User: The target is small nuclear ribonucleoprotein G.

Target sequence: SCLKNKIDSKLSLKLNGGRHVQGILRGFDPFMNLVIDECVEMATSGQQNNIGMVVMRGNSIIMLEALERV

Starting nanobody, numbered sequentially: QLQLVESGGGLVQPGGSLRLSCAASGFSFSDYAMAWVRQPHGKGLEYIATIFSSGRTPYYSDSVKGRFTISRDNAKNTLYLQMNSLKPEDTAMYYCARLTDYSGADADYKGQGTQVTVSS

Co-folded model of the target and the binder:
């Protein structure tokens, strides 16, 4: 995996249970647990809930995508 | 009963060093990623360093990178922050925090803090 190249990049994460979050990748471990900064939960209504800095367990992540401006 | 108790703060001159400690009890310390968070007076919280449960791959904010070192001793249930080359901008209340597992049931928790004041 290319997670090392995504440090300090903004990610979009699709999680178990239909949850969708965005945040900045600050670190990961060999078990694919992630530290996500400025984590925002993306509600289907368009509302964004700022959660701060959290750990994402690797087994809860369905899809991970780097967000690029260009 | 879950407790995080910070210590080691104090008054120090610019360029000085301090070592903060955080004693954890009431939970399985070795299972959790941990962080140091600081709050300058009248300002918001800043996550400055994080460390995974294994003690590997620490993260530092740009404001402290190269000057501060986070570490942990899982046998002693203790988190540390070595602060070198301190600046007046580092003046803040420093909190030890257990990082919340977003997908789990555990609540985020931080201690009462220890004051660090960097002044000439």
């Amino acid at each position: 995996s290319c997670l090392k190249n995504k440090i300090d990049s903004k990610l979009s994460l699709k999680l178990n249970g239909g949850r969708h979050v965005q945040g900045i990748l600050r670190g990961f471990d060999p078990f694919m647990n992630l530290v996500i900064d400025e984590c925002v939960e993306m509600a289907t209504s368009g509302q964004q809930n700022n959660i701060g800095m959290v750990v994402m367990r690797g087994n809860s992540i369905i899809m991970l995508e780097a967000l690029e401006r260009v | 009963q879950l407790q995080l108790v910070e210590s080691g703060g104090g008054l120090v001159q610019p360029g000085g060093s301090l070592r903060l400690s955080c004693a954890a009890s009431g939970f399985s310390f070795s299972d959790y990623a941990m962080a140091w968070v600081r709050q300058p007076h009248g300002k918001g919280l800043e996550y400055i360093a994080t460390i995974f449960s294994s003690g590997r791959t620490p993260y530092y904010s740009d404001s402290v990178k190269g000057r501060f070192t986070i570490s942990r001793d899982n046998a002693k249930n203790t988190l540390y922050l070595q602060m070198n080359s301190l600046k007046p901008e580092d003046t803040a209340m420093y909190y030890c925090a257990r990082l919340t597992d977003y997908s789990g049931a555990d609540a985020d928790y931080k201690g009462q803090g220890t004051q660090v004041t960097v002044s000439s």

Every structure and binding effect discussed here is computed, with none measured. What do A33L and Y102Q do together in the binder?

Model: Computed binding goes down, so the starting design remains the template. Binder A33 only grazes target V55, but Y102 lies against target L15, R19, V21, I51, V54 and M56 and hydrogen-bonds to E41. Losing that ring is a plausible cause, though the mutant cannot be placed reliably and neither swap is isolated.

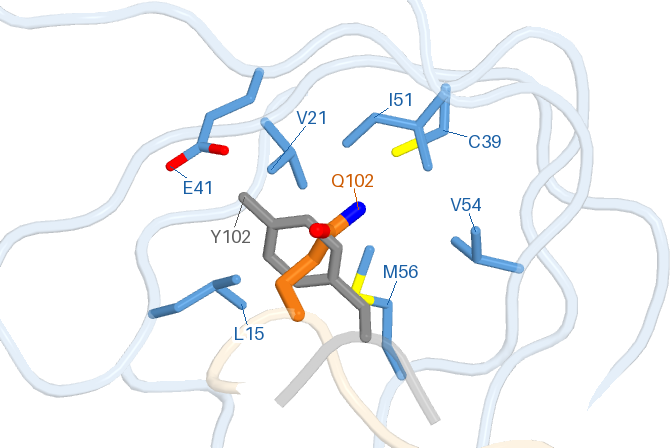
Y102Q, with the old side chain gray, the new one orange, and target residues including L15, V21, E41 and M56 blue. In every panel, a dashed line is a polar contact in that particular model; only those that persist from model to model count as bonds in the text.

User: What about Y59D with S103E?

Model: Computed binding holds level, and the template stays. Binder D59 loses the tyrosine's hydrogen bond to target R26, while E103 gains a salt bridge to target R19. Binder D62 also comes near the like-charged target D8. These gains and losses may cancel.

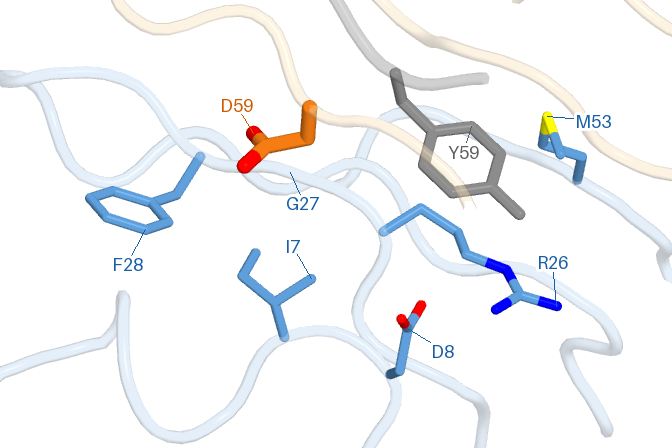
Y59D beside target I7, R26, G27 and M53.

User: And D101F?

Model: There is little change in computed binding, so it is not kept. Binder D101 forms a salt bridge with target R57, whereas phenylalanine rests against both R57 and V55. Added nonpolar contact may repay the lost charge pair.

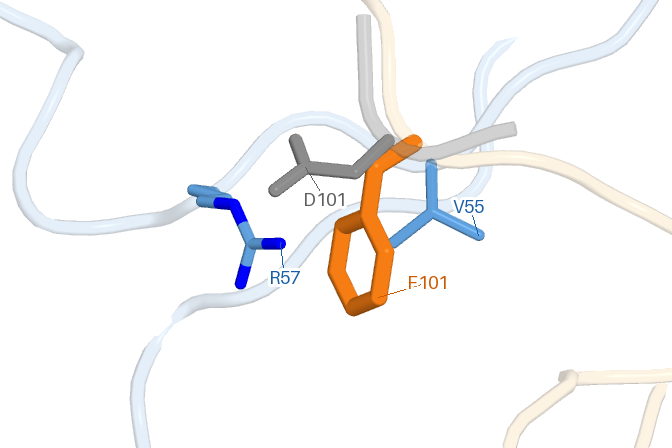
D101F with target V55 and R57.

User: What does T100R do?

Model: Computed binding goes up sharply, and this mutant becomes the template. Both residues make a backbone hydrogen bond to the backbone of target V55, but arginine also lies along target V54. Its long stem may cover surface that threonine cannot reach, and its charge may matter too.

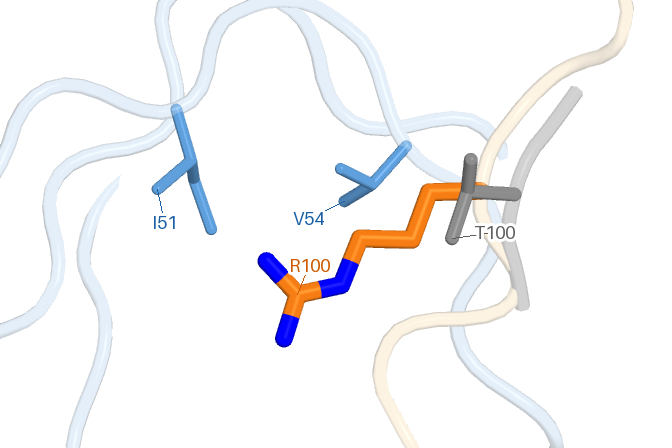
T100R near target I51 and V54.

User: How does D108E fare?

Model: It raises computed binding and joins R100 in the template. Binder D108 has no lasting contact with the target, while glutamate, one carbon longer, just brushes target M53. So faint a contact hardly explains the gain.

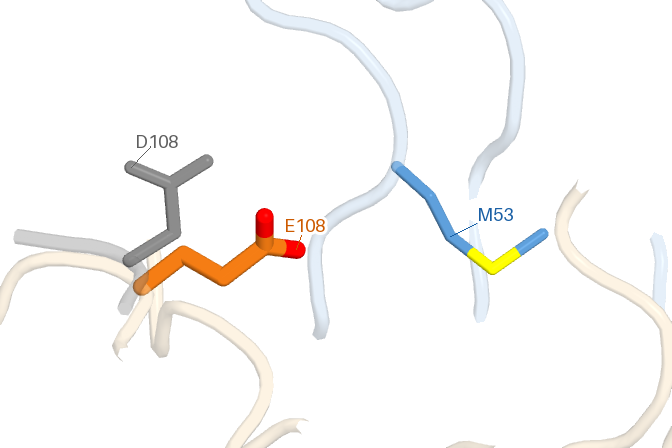
D108E next to target M53.

User: What if R100V is paired with S103N?

Model: Computed binding drops, and neither swap is kept. Binder V100 retains arginine's contacts with target V54 and V55. N103 hydrogen-bonds to target R19, replacing serine's bonds to target S60 and the R57 backbone. The cost could come from that exchange or from the shorter, uncharged side chain at 100.

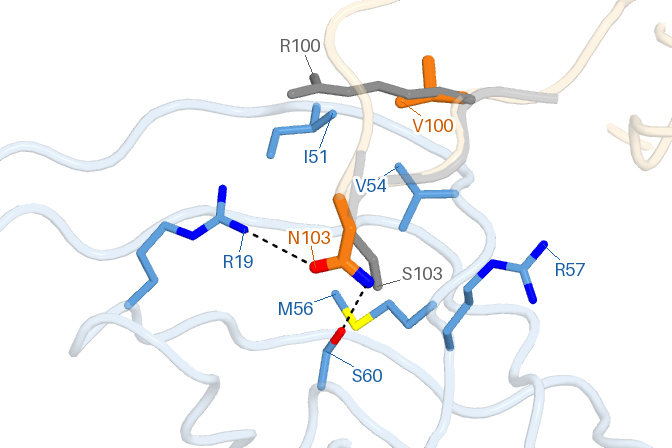
R100V and S103N among target R19, V54, R57 and S60.

User: And R100K?

Model: Computed binding is about the same, so R100 stays. Lysine is also long, flexible and positive, and it meets target V54 and V55 in the same way. Binder S103 lets go of target R57 at no apparent cost.

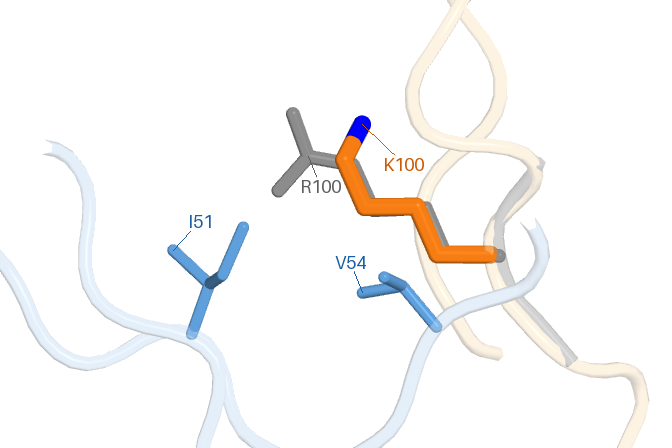
R100K alongside target I51 and V54.

User: What happens with R56G?

Model: Computed binding is steady, leaving the template as it is. Binder R56 leans on target P30, whereas glycine only skims F28, D29 and P30. Nearby contacts rearrange, perhaps in compensation: binder T50 reaches target V35, F52 reaches target V55 and S54 bonds to target D29, while binder P58 and Y59 lose packing.

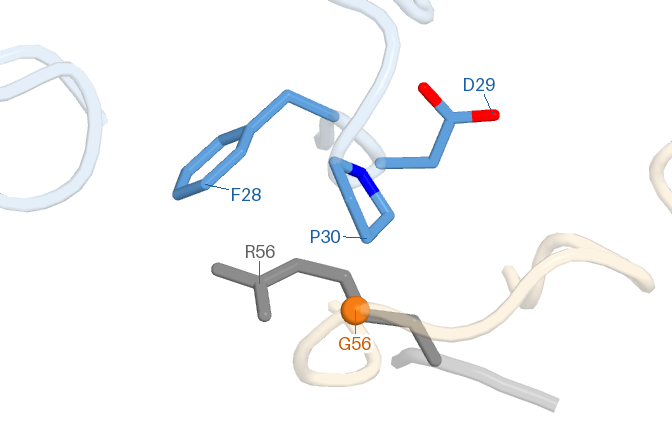
R56G near target F28, D29 and P30, with the old binder overlaid on the new pose.

User: How about F52H plus Y59N?

Model: Computed binding falls steeply, and the pair is dropped. In the template, binder F52 covers target F28, D29, N33, L34 and V35, and Y59 rests on target R26 and M53. The mutant has no dependable modelled position. Smaller, more polar residues probably serve these patches poorly, but their effects cannot be separated.

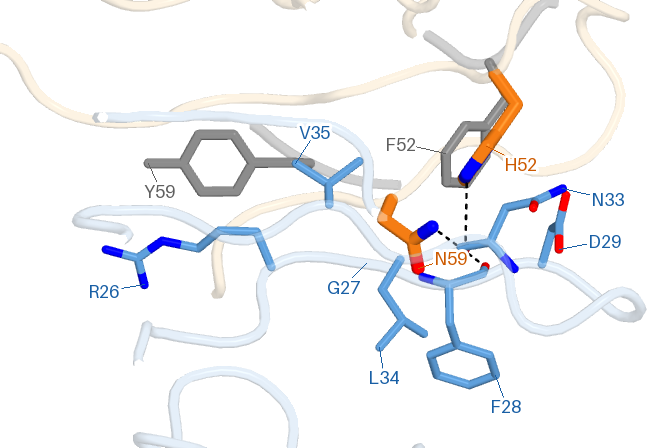
F52H and Y59N with target R26, F28, D29 and V35.

User: What does S103D give?

Model: It leaves computed binding essentially unchanged, and serine stays. Aspartate keeps the hydrogen bond to target S60 and trades contact with target R57 for a salt bridge to R19. Contacts around binder Y59 shift as well, with no net benefit.

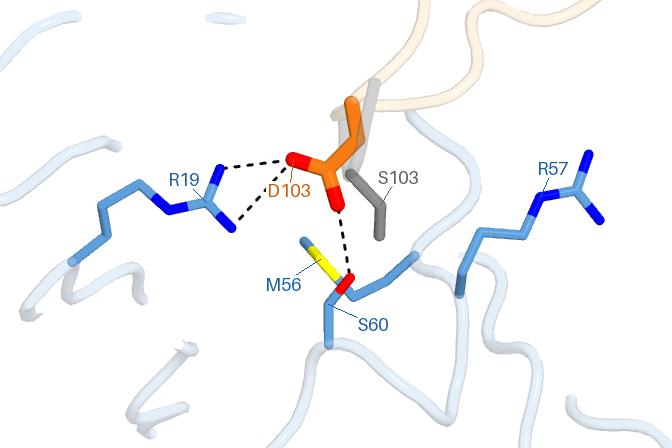
S103D amid target R19, R57 and S60.

User: And F52L?

Model: Computed binding goes down, so F52 is retained. Leucine still touches target F28, D29 and V35 but misses N33 and L34, and binder Y102 loses a backbone hydrogen bond to target R19. Despite new contacts from binder D31 and T50, a smaller hydrophobe seems unable to replace the broad ring.

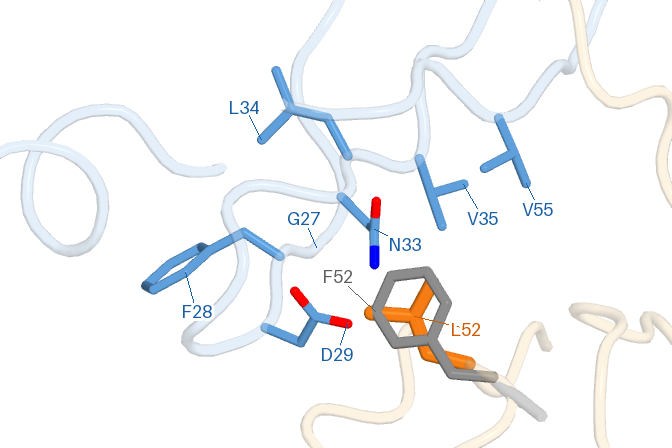
F52L against target F28, D29, N33, L34 and V35.

User: What about Y59N together with Y102L?

Model: This pair lowers computed binding and is set aside. Binder N59 stays against target R26 but leaves M53. L102 preserves the backbone hydrogen bonds, yet no longer reaches target L15 or V21 and has no hydroxyl to offer E41. Either missing tyrosine could be responsible.

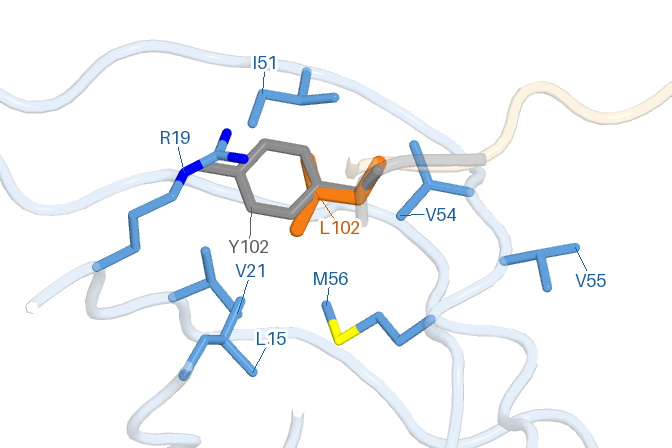
Y102L with target L15, R19, V21, V54 and M56.

User: How does F52V compare with the template?

Model: Computed binding goes down by a large margin, and the template stands. Valine contacts target G27, F28 and D29, giving up N33, L34 and even V35, which leucine holds. Binder P58 and Y59 also lose packing. The trend suggests that the less of this patch position 52 fills, the greater the cost.

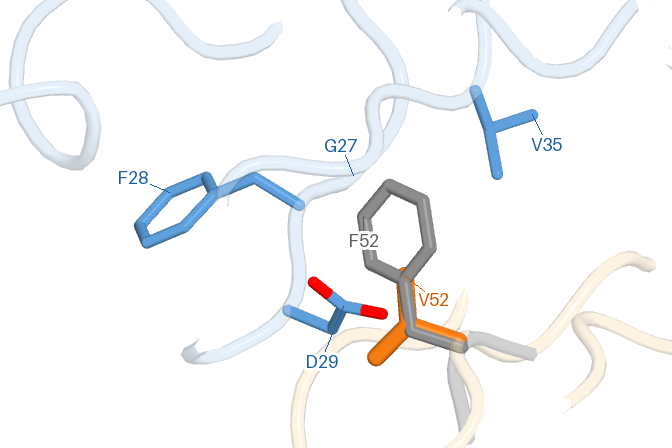
F52V by target G27, F28, D29 and V35, with the old binder superimposed on the new pose.

User: What is the effect of R100W?

Model: Computed binding declines, so arginine stays. Tryptophan keeps the contacts with target V54 and V55 and adds I51, so lost packing is no explanation. Since lysine matches arginine, positive charge or flexibility may be what counts, although neither shows a salt bridge.

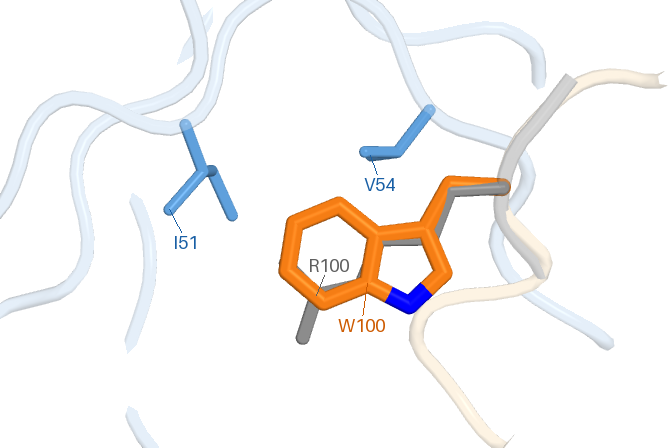
R100W beside target I51 and V54.

User: And R56G combined with D101F?

Model: Computed binding goes up, and both swaps enter the template. Binder G56 loosens the contact with target P30, and F101 exchanges the salt bridge for packing against target V55 and R57. Much of the rearrangement seen with R56G recurs, and binder T50 now hydrogen-bonds to the backbone of target R26. Each swap is neutral alone, D101F on an earlier template, so together they may let the binder settle more favorably.

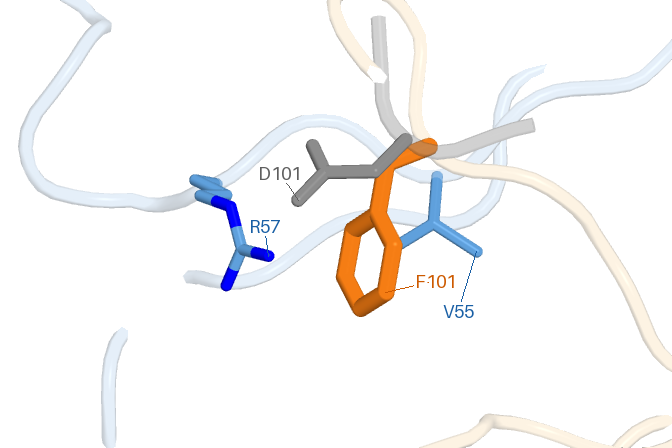
D101F facing target V55 and R57.

User: What does R100W do on this template?

Model: Here computed binding goes far down, and R100 stays. Tryptophan retains arginine's contacts, adding target I51 and a hydrogen bond to the target M53 backbone. Those additions do not account for the fall, which again suggests a preference for a flexible, positive side chain.

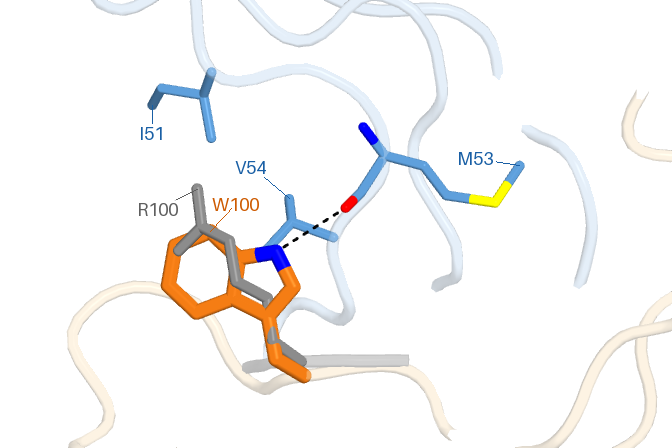
R100W with target I51, M53 and V54.

User: And L99I?

Model: Computed binding hardly moves, so leucine is kept. Both residues sit against target V35, M53 and V55, and isoleucine also meets V54. This nonpolar patch appears to accept either shape.

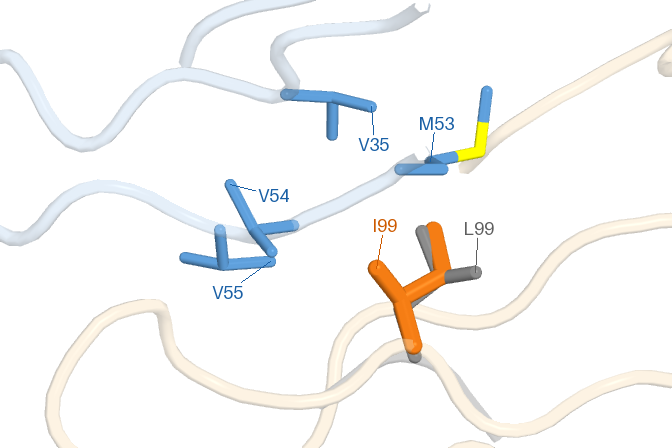
L99I among target V35, M53, V54 and V55.

User: Which design comes out best, and what does this target want from a binder?

Model: The best of the series carries R56G, T100R, D101F and D108E, and its computed binding is far above that of the start.

Its sequence: QLQLVESGGGLVQPGGSLRLSCAASGFSFSDYAMAWVRQPHGKGLEYIATIFSSGGTPYYSDSVKGRFTISRDNAKNTLYLQMNSLKPEDTAMYYCARLRFYSGADAEYKGQGTQVTVSS

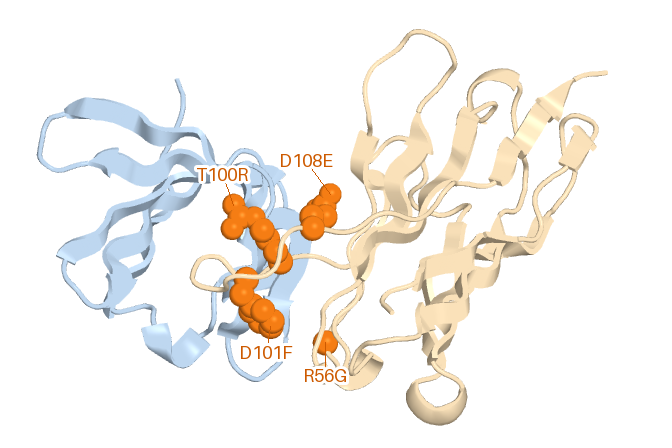
The whole final complex, with the target pale blue, the binder pale orange and side chains that differ from the start as orange spheres.

The predictions favor aromatic anchors on two patches. Binder F52 spans target F28, D29 and N33 to V35. Binder Y102 fills the area around target L15, V21 and M56 while bonding to E41, and Y59 adds support at target R26. The evidence is firmest for F52, since the tyrosines change only in paired swaps, and one pair replaces Y59 at no net cost.

The backbones of binder 100 and 102 bond to that of target V55. Around them, the predictions favor leucine or isoleucine at binder 99, arginine or lysine at 100, and phenylalanine at 101 when paired with glycine at 56. Glutamate is preferred to aspartate at 108, for unclear reasons.

They argue against shrinking F52, placing tryptophan at 100 and, more tentatively, removing the ring at 102. Extra contacts alone are a poor guide: a salt bridge from binder 103 to target R19 brings no net gain in computed binding.